Mutating a nanobody against an anti-sigma factor

The target was an anti-sigma factor from the Terrabacteria group, possibly a single domain of it: MICREVVELMTDYLDGALSQEDRARFEDHIAGCNGCTAYLEQLRRTRSVIGRLAAEPVPAGLEAELLSAFRSWRSGPRP

The starting nanobody, numbered sequentially rather than by an antibody scheme, was: EVQLLESGGGLVQPGGSLRLSCAASGRLLWLYTSAWFRQAPGKERELVSEIDIFDGINYADSVKGRFTISRDNSKNTLYLQMNSLKPEDTAVYYCNARSDGYDGSVDYWGQGTLVTVSS

This is the structural model for those sequences.
């Protein structure tokens, strides 16, 4: 299994939608490939955060942090 | 193949604490639902706690508030912090990693570590 095939299967892996055989090949590739590992972990973290936002109200502390970051980004380096 | 090796078991007095570790090798542990099971003499193996690939955590009712599961991905290691131990917590504790697919699941097991709670 090569990196291109693994990247195409990442969402299916996280969804439990691969066969046992394809999961084993995928998991073996991840053990030997830092690039695929980093990308899969980014997808996993994104899905974890999105799942919490969809299921629960935004905590007050997190909302404030997100708004502060957004305002800084839109203001640019020099307001 | 993932290999799992438990450690940290031992003899402890009631009310004491132990921390179990499960070092994984061969594959990354966070790819799996990672769990602690235990089996007391004459009883069925039971789930103690699990942490899924999205960091969702579950505990058996009998250990809630006393046990804490965690996973350190940089060390590829699963932990179980056991506080306020009781004699009924005496068992062999097993590390488990489960890979789920549409056509079934595969479980990987460690050899177990003995925890004895006795005065």
């Amino acid at each position: 299994m090569i990196c291109r095939e693994v990247v195409e299967l990442m969402t299916d892996y996280l969804d439990g939608a691969l066969s046992q055989e394809d999961r084993a090949r995928f998991e073996d590739h991840i053990a030997g490939c830092n690039g695929c590992t980093a990308y899969l972990e980014q997808l996993r973290r994104t899905r974890s955060v999105i799942g919490r936002l969809a299921a629960e109200p935004v905590p007050a502390g997190l909302e404030a942090e997100l708004l502060s970051a957004f305002r800084s980004w839109r203001s640019g380096p020099r307001p | 193949e993932v290999q799992l090796l438990e450690s940290g078991g031992g003899l402890v007095q009631p009310g004491g604490s132990l921390r179990l570790s499960c070092a994984a090798s061969g594959r990354l542990l966070w790819l799996y639902t990672s769990a602690w099971f235990r089996q007391a003499p004459g009883k069925e193996r039971e789930l103690v706690s699990e942490i899924d690939i999205f960091d969702g955590i579950n505990y058996a009712d009998s250990v809630k508030g006393r046990f804490t599961i965690s996973r350190d991905n940089s060390k590829n290691t699963l932990y179980l912090q056991m506080n306020s131990l009781k004699p009924e917590d005496t068992a062999v504790y097993y590390c488990n990693a489960r890979s789920d697919g549409y056509d079934g699941s595969v479980d990987y097991w460690g050899q177990g570590t003995l925890v004895t709670v006795s005065s």

All structures and binding effects here were computed, and none is an experimental finding.

Next to the starting design, our first parent, the D55M/D100Y/D103S mutant was predicted to bind far worse. In CDR2, D55 had formed a salt bridge with target R44, which methionine cannot make. In CDR3, D100 had made a backbone hydrogen bond to target R23, while D103 lay against target S19 and hydrogen-bonded to the Q20 backbone. The mutant could not be placed reliably, and no single mutation could be blamed.

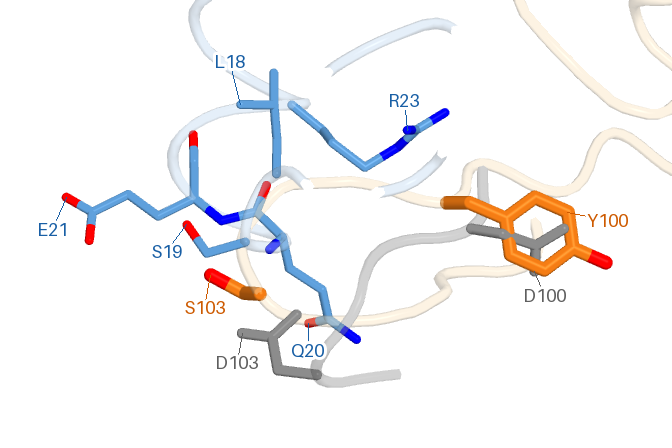
D100Y and D103S laid onto the parent's pose near target S19, Q20 and R23, with old side chains gray, new ones orange and target residues blue. Here and below, any dashes link polar atoms that lie close in one sampled model; the text counts only contacts that most of the models share.

For F54Q/D103Y/G104N, the predicted verdict was a large loss. F54 in CDR2 had packed against target L14, R44 and R47, with a backbone hydrogen bond to S48, whereas G104 only grazed target Q20. Glutamine probably suited the leucine and arginine stems poorly, but the pose was uncertain and the CDR3 mutations may also have mattered.

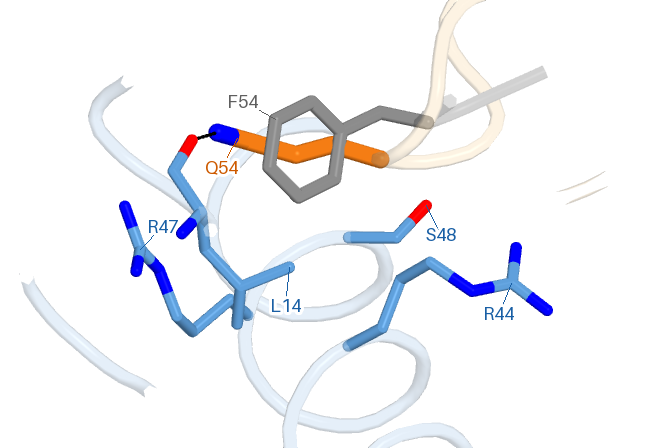
F54Q with target L14, R44, R47 and S48.

The modelled effect of V106A was strongly detrimental. This CDR3 valine had rested against target Q20, and with alanine no dependable pose emerged. Removing two methyl groups presumably cost packing, against the target or within the loop.

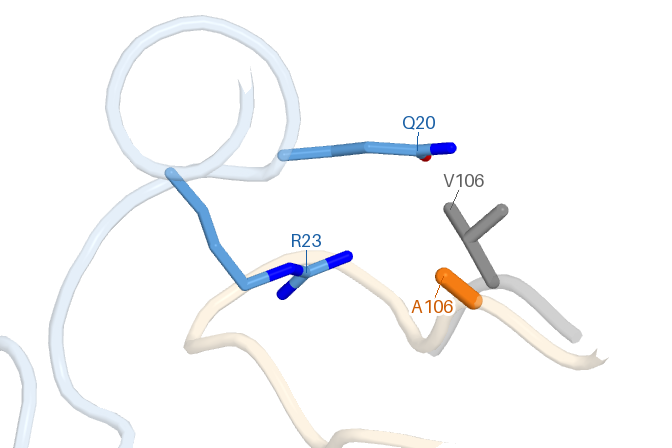
V106A with target Q20 and R23.

Compared with the parent, Y32L was predicted to bind worse. Y32 in CDR1 both packed against target E27 and hydrogen-bonded to it. Leucine offers neither a flat ring nor a side-chain donor for that carboxylate, a plausible explanation, although the mutant's position was unresolved.

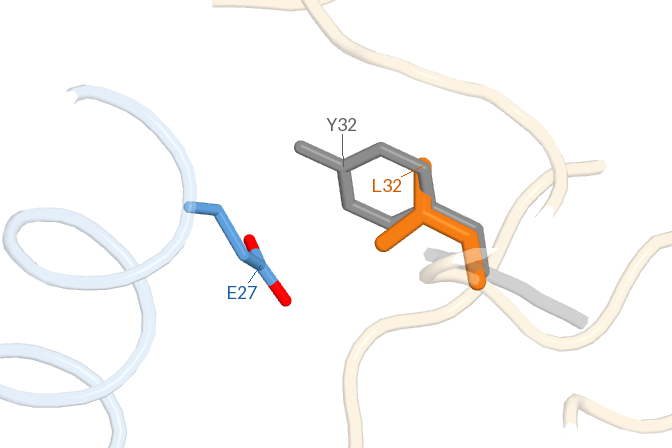
Y32L with target E27.

F54V came out as a large predicted loss, with no trustworthy pose. Valine is hydrophobic but short, and probably could not span target L14, R44 and R47 as the phenyl ring had.

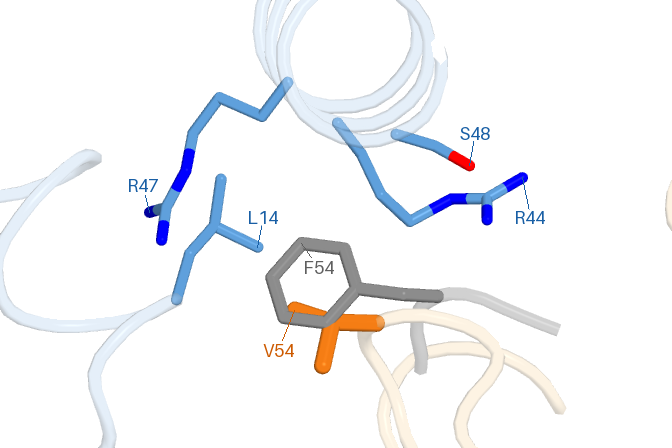
F54V with target L14, R44, R47 and S48.

The effect of S99D on computed binding was sharply unfavorable. S99 in CDR3 had hydrogen-bonded to target R23 and E27. The new contacts could not be determined, but aspartate, though suited to the arginine, would likely repel the glutamate and could not donate to it.

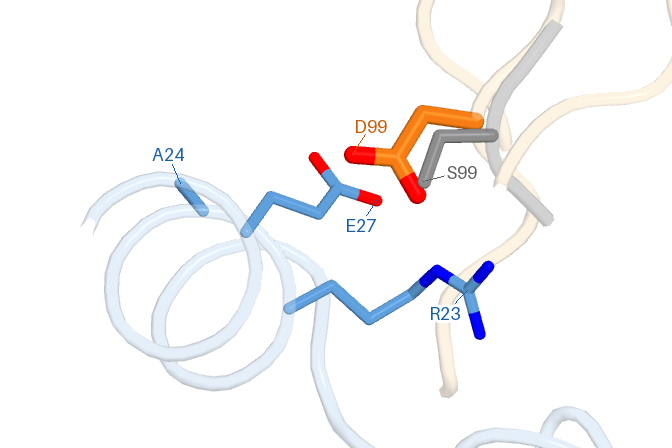
S99D laid onto the parent's pose, with target R23, A24 and E27.

Relative to the parent, Y32Q was expected to bind less well, and its pose was doubtful. Glutamine could in principle still donate a hydrogen bond to target E27, so polarity alone seemed no substitute for tyrosine.

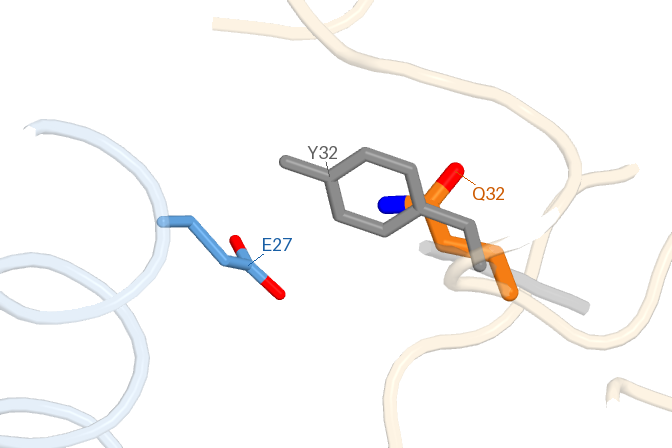
Y32Q with target E27.

The computed verdict on L31T was a heavy loss. L31 in CDR1 had packed against target Y13, E27 and I30, and made a backbone hydrogen bond to Y13. No reliable complex emerged, but the shorter, more polar threonine probably fitted this largely nonpolar patch badly.

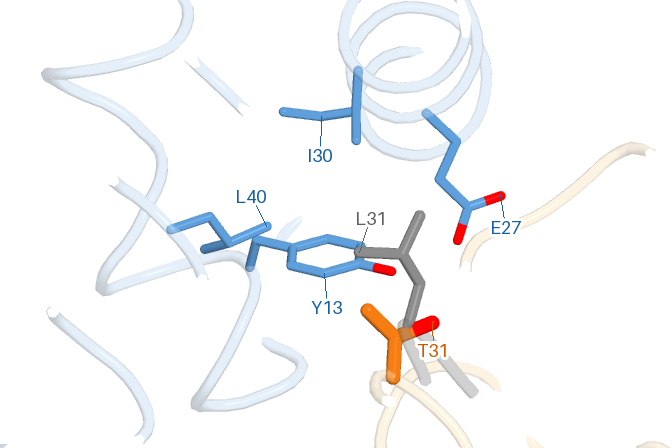
L31T with target Y13, E27, I30 and L40.

Together, L31I, G104E and S105A were strongly detrimental to predicted binding and left the pose unsettled. Isoleucine branches closer to the backbone than leucine and may have sat differently against target Y13. G104 and S105 had only brushed target Q20, but replacing a glycine can strain a loop, so the cause stayed open.

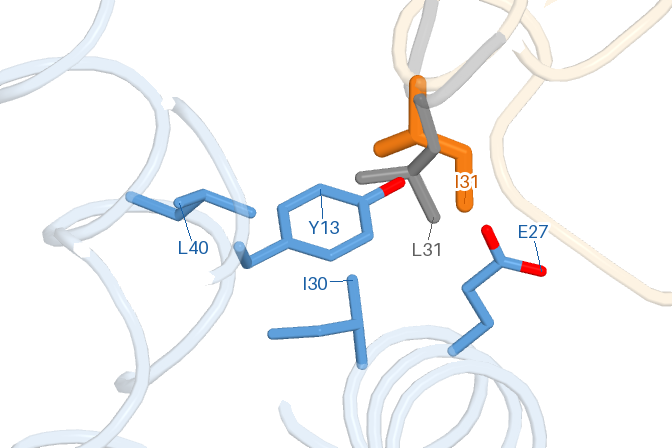
L31I with target Y13, E27, I30 and L40.

Next to the parent, S99N/D100I/Y102R was predicted to bind better. N99 kept serine's hydrogen bonds to target R23 and E27, adding packing against R23 and a backbone hydrogen bond to Q20. I100 kept the backbone bond to target R23. Like the tyrosine, R102 paired backbone to backbone with target loop residues G16 and L18 and lay against A17 and S19, though it no longer packed against L18. Meanwhile, binder L31 retained only its packing on target Y13. A neutral amide, able to donate and accept, plausibly suited the oppositely charged R23 and E27, but the credit could not be divided. This mutant became the parent.

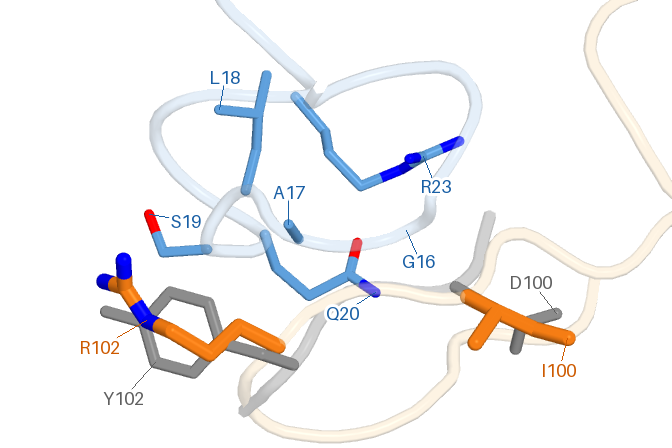
Y102R and D100I with target G16, A17, L18, S19, Q20 and R23.

For F54K, the prediction was a large loss. In this parent, F54 packed against target S48 as well as L14, R44 and R47. Lysine gave no convincing pose; it lacks the ring and would presumably bring positive charge up against the arginines.

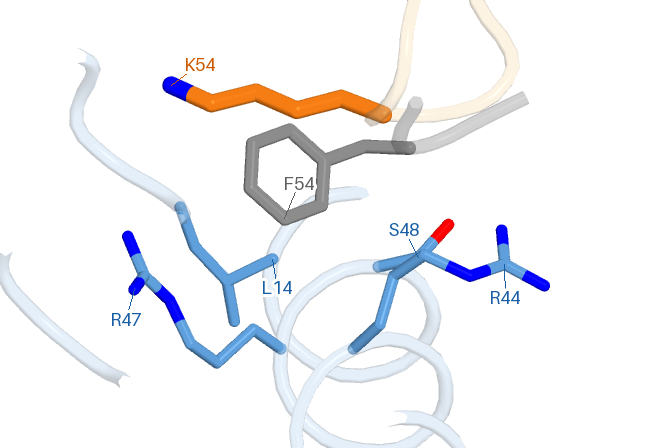
F54K with target L14, R44, R47 and S48.

Y32G was very unfavorable for modelled binding, and the mutant could not be positioned with confidence. Glycine left no side chain to pack against or bond to target E27, and may also have loosened CDR1.

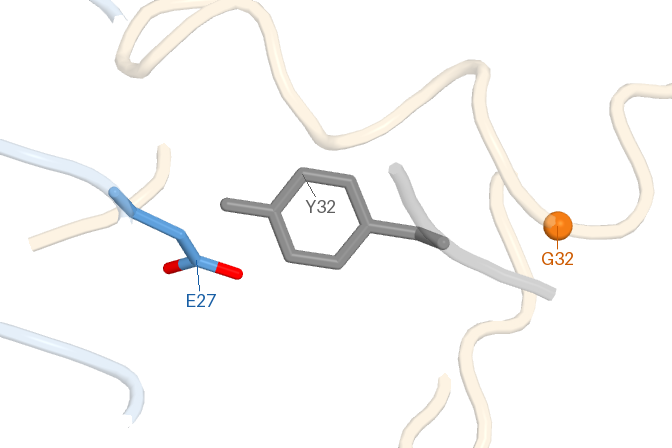
Y32G with target E27.

Set against the parent, S105Y was predicted to bind better, and it was carried forward. Serine and tyrosine alike made only glancing contact with target Q20, so the contacts did not explain the gain.

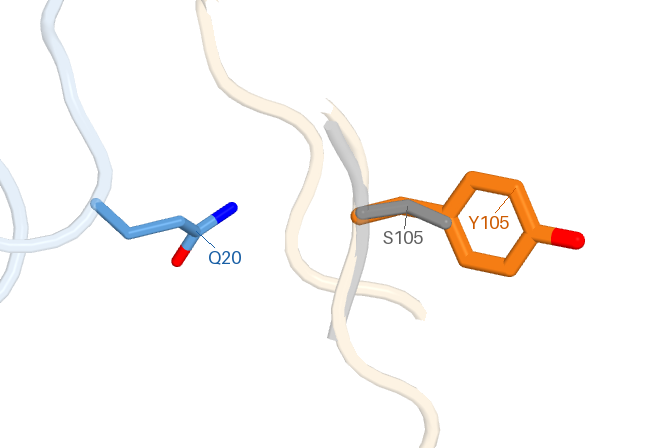
S105Y with target Q20.

The predicted verdict on V106I was a gain, and this mutant became the parent. Isoleucine packed against target Q20 just as valine had. Taken with the loss for alanine, this suggested that the position rewarded nonpolar bulk.

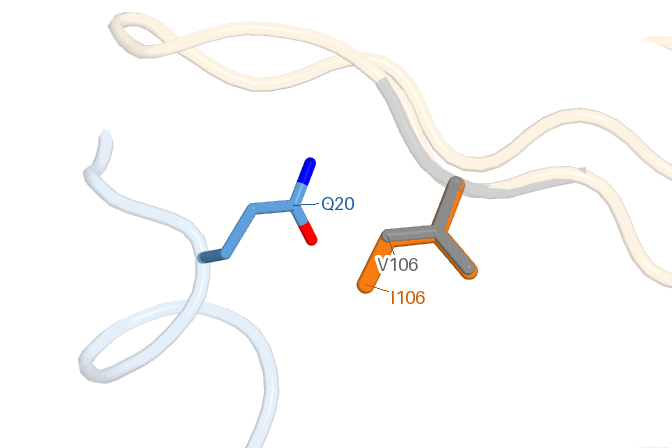
V106I with target Q20.

The computed effect of Y32W was detrimental. Tryptophan preserved both the hydrogen bond and the packing with target E27, and binder R27 gained contact with that glutamate, so no lost contact accounted for the result. Given leucine, glutamine and glycine too, the site seemed to prefer tyrosine's particular size and donor geometry.

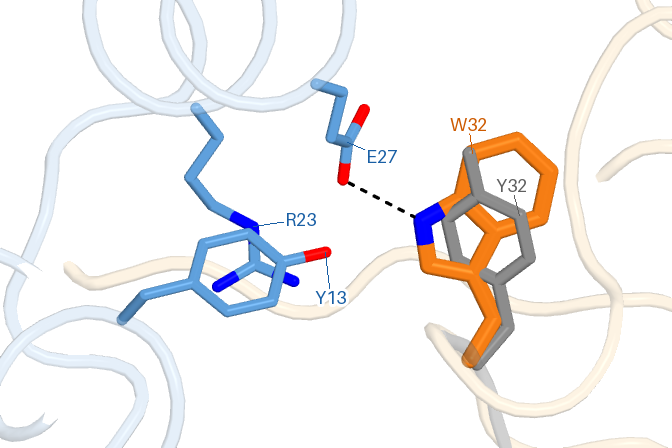
Y32W with target Y13, R23 and E27.

Beside the parent, D55Y was expected to bind far worse. D55 had a salt bridge to target R44 and by now a hydrogen bond to S48; tyrosine merely packed against R44. Binder I53 also lost its backbone bond to R44. Binder R27 gained a salt bridge to target E27, and the like charges of framework R71 and target R44 moved apart, but neither compensated. The acid probably mattered on this basic stretch of helix, which also fitted the earlier mutant containing D55M.

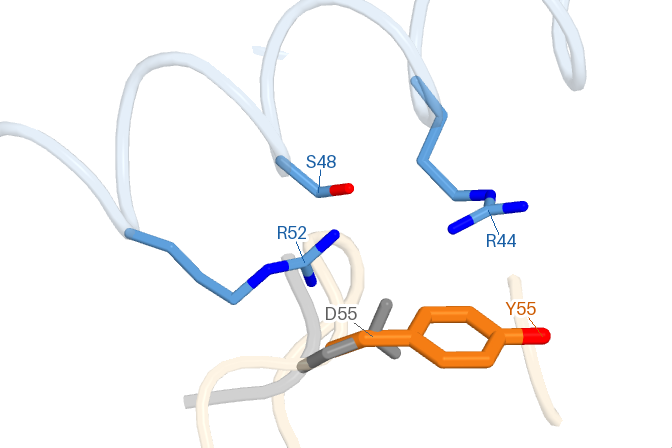
D55Y with target R44, S48 and R52.

F54W was judged a large loss in predicted binding. Tryptophan retained phenylalanine's contacts with target L14, R44, R47 and S48, and binder R27 gained packing and a salt bridge with target E27, but binder D55 lost its hydrogen bond to S48. The larger ring may have crowded the site, though the contacts hardly explained so steep a drop.

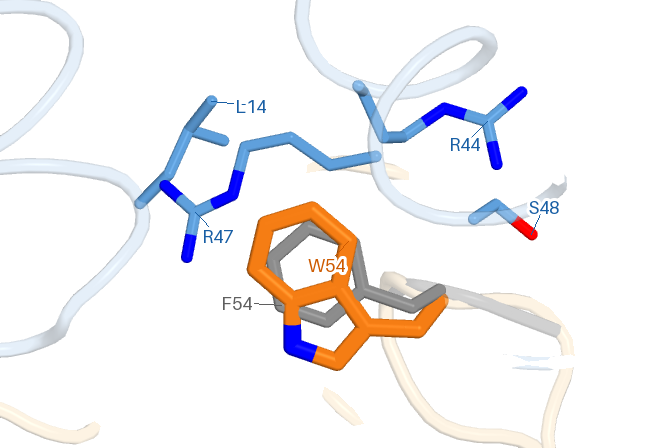
F54W with target L14, R44, R47 and S48.

The effect of L31S on predicted binding was severely detrimental, with no credible pose. Although L31 now packed only against target Y13, a small polar residue apparently could not replace that hydrophobic contact, much as with threonine.

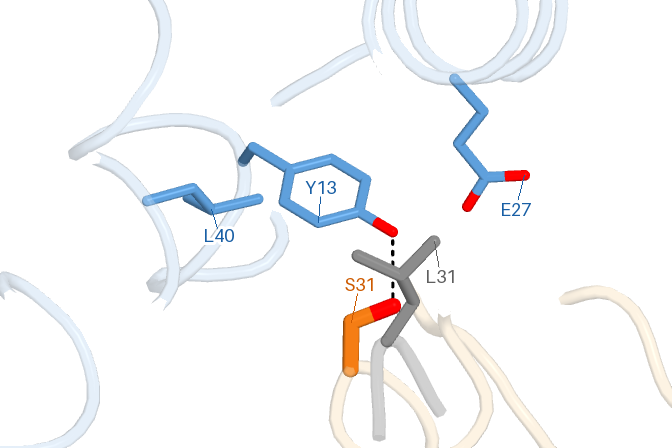
L31S with target Y13, E27 and L40.

Compared with the parent, T33A was predicted to bind better, and it was kept. Neither side chain at this CDR1 position touched the target consistently. Binder R27 gained packing against target E27, perhaps through a shift in the loop, but that contact had also appeared in unfavorable mutants and was a weak explanation.

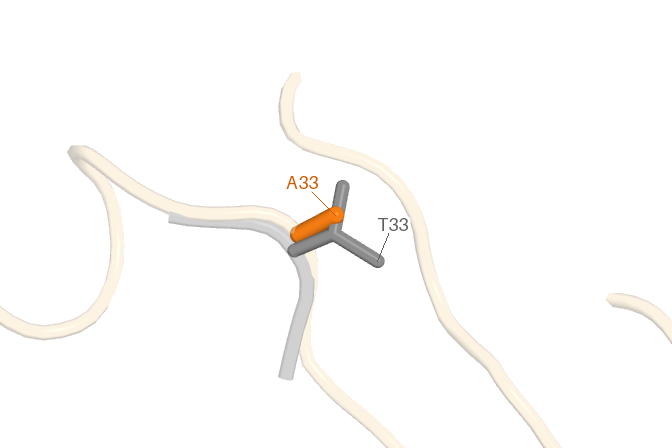
T33A, with no target residue close enough to be drawn.

The best design carried T33A, S99N, D100I, Y102R, S105Y and V106I. It had a confidently modelled interface and was predicted to bind far better than the start. Its sequence was: EVQLLESGGGLVQPGGSLRLSCAASGRLLWLYASAWFRQAPGKERELVSEIDIFDGINYADSVKGRFTISRDNSKNTLYLQMNSLKPEDTAVYYCNARNIGRDGYIDYWGQGTLVTVSS

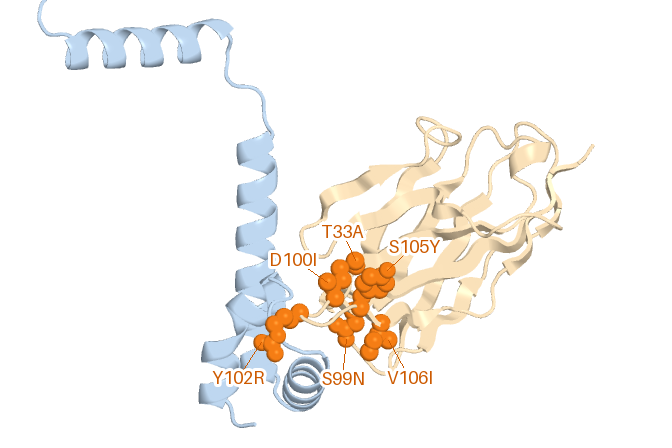
The final complex, with the target pale blue, the binder pale orange and side chains that differ from the start as orange spheres.

For this target, the predictions favored keeping the central CDR1 and CDR2 side chains: L31 against target Y13, Y32 on target E27, F54 across target L14, R44, R47 and S48, and an acid at 55, which in the final model bridged to target R44 and R52. Binder R27, W30 and I53 also carried contacts, to target E27 and D28, to L40, E41 and R44, and to L14 and R44 respectively, but were never mutated.

CDR3 offered more room. There the predictions favored a neutral hydrogen-bonding residue at 99 facing target R23 and E27, and a branched nonpolar one at 106 against target Q20. Positions 100 and 102 hydrogen-bonded through their backbones and accepted isoleucine and arginine, at least alongside N99. D103, against target S19 and Q20, and G104 were changed only in unfavorable combinations, while Y105 and A33 helped for reasons that remained unclear. The predictions argued against an acid at 99, shrinking 106, a small polar residue at 31, removing the charge at 55, and replacing Y32 or F54, even with a larger aromatic ring.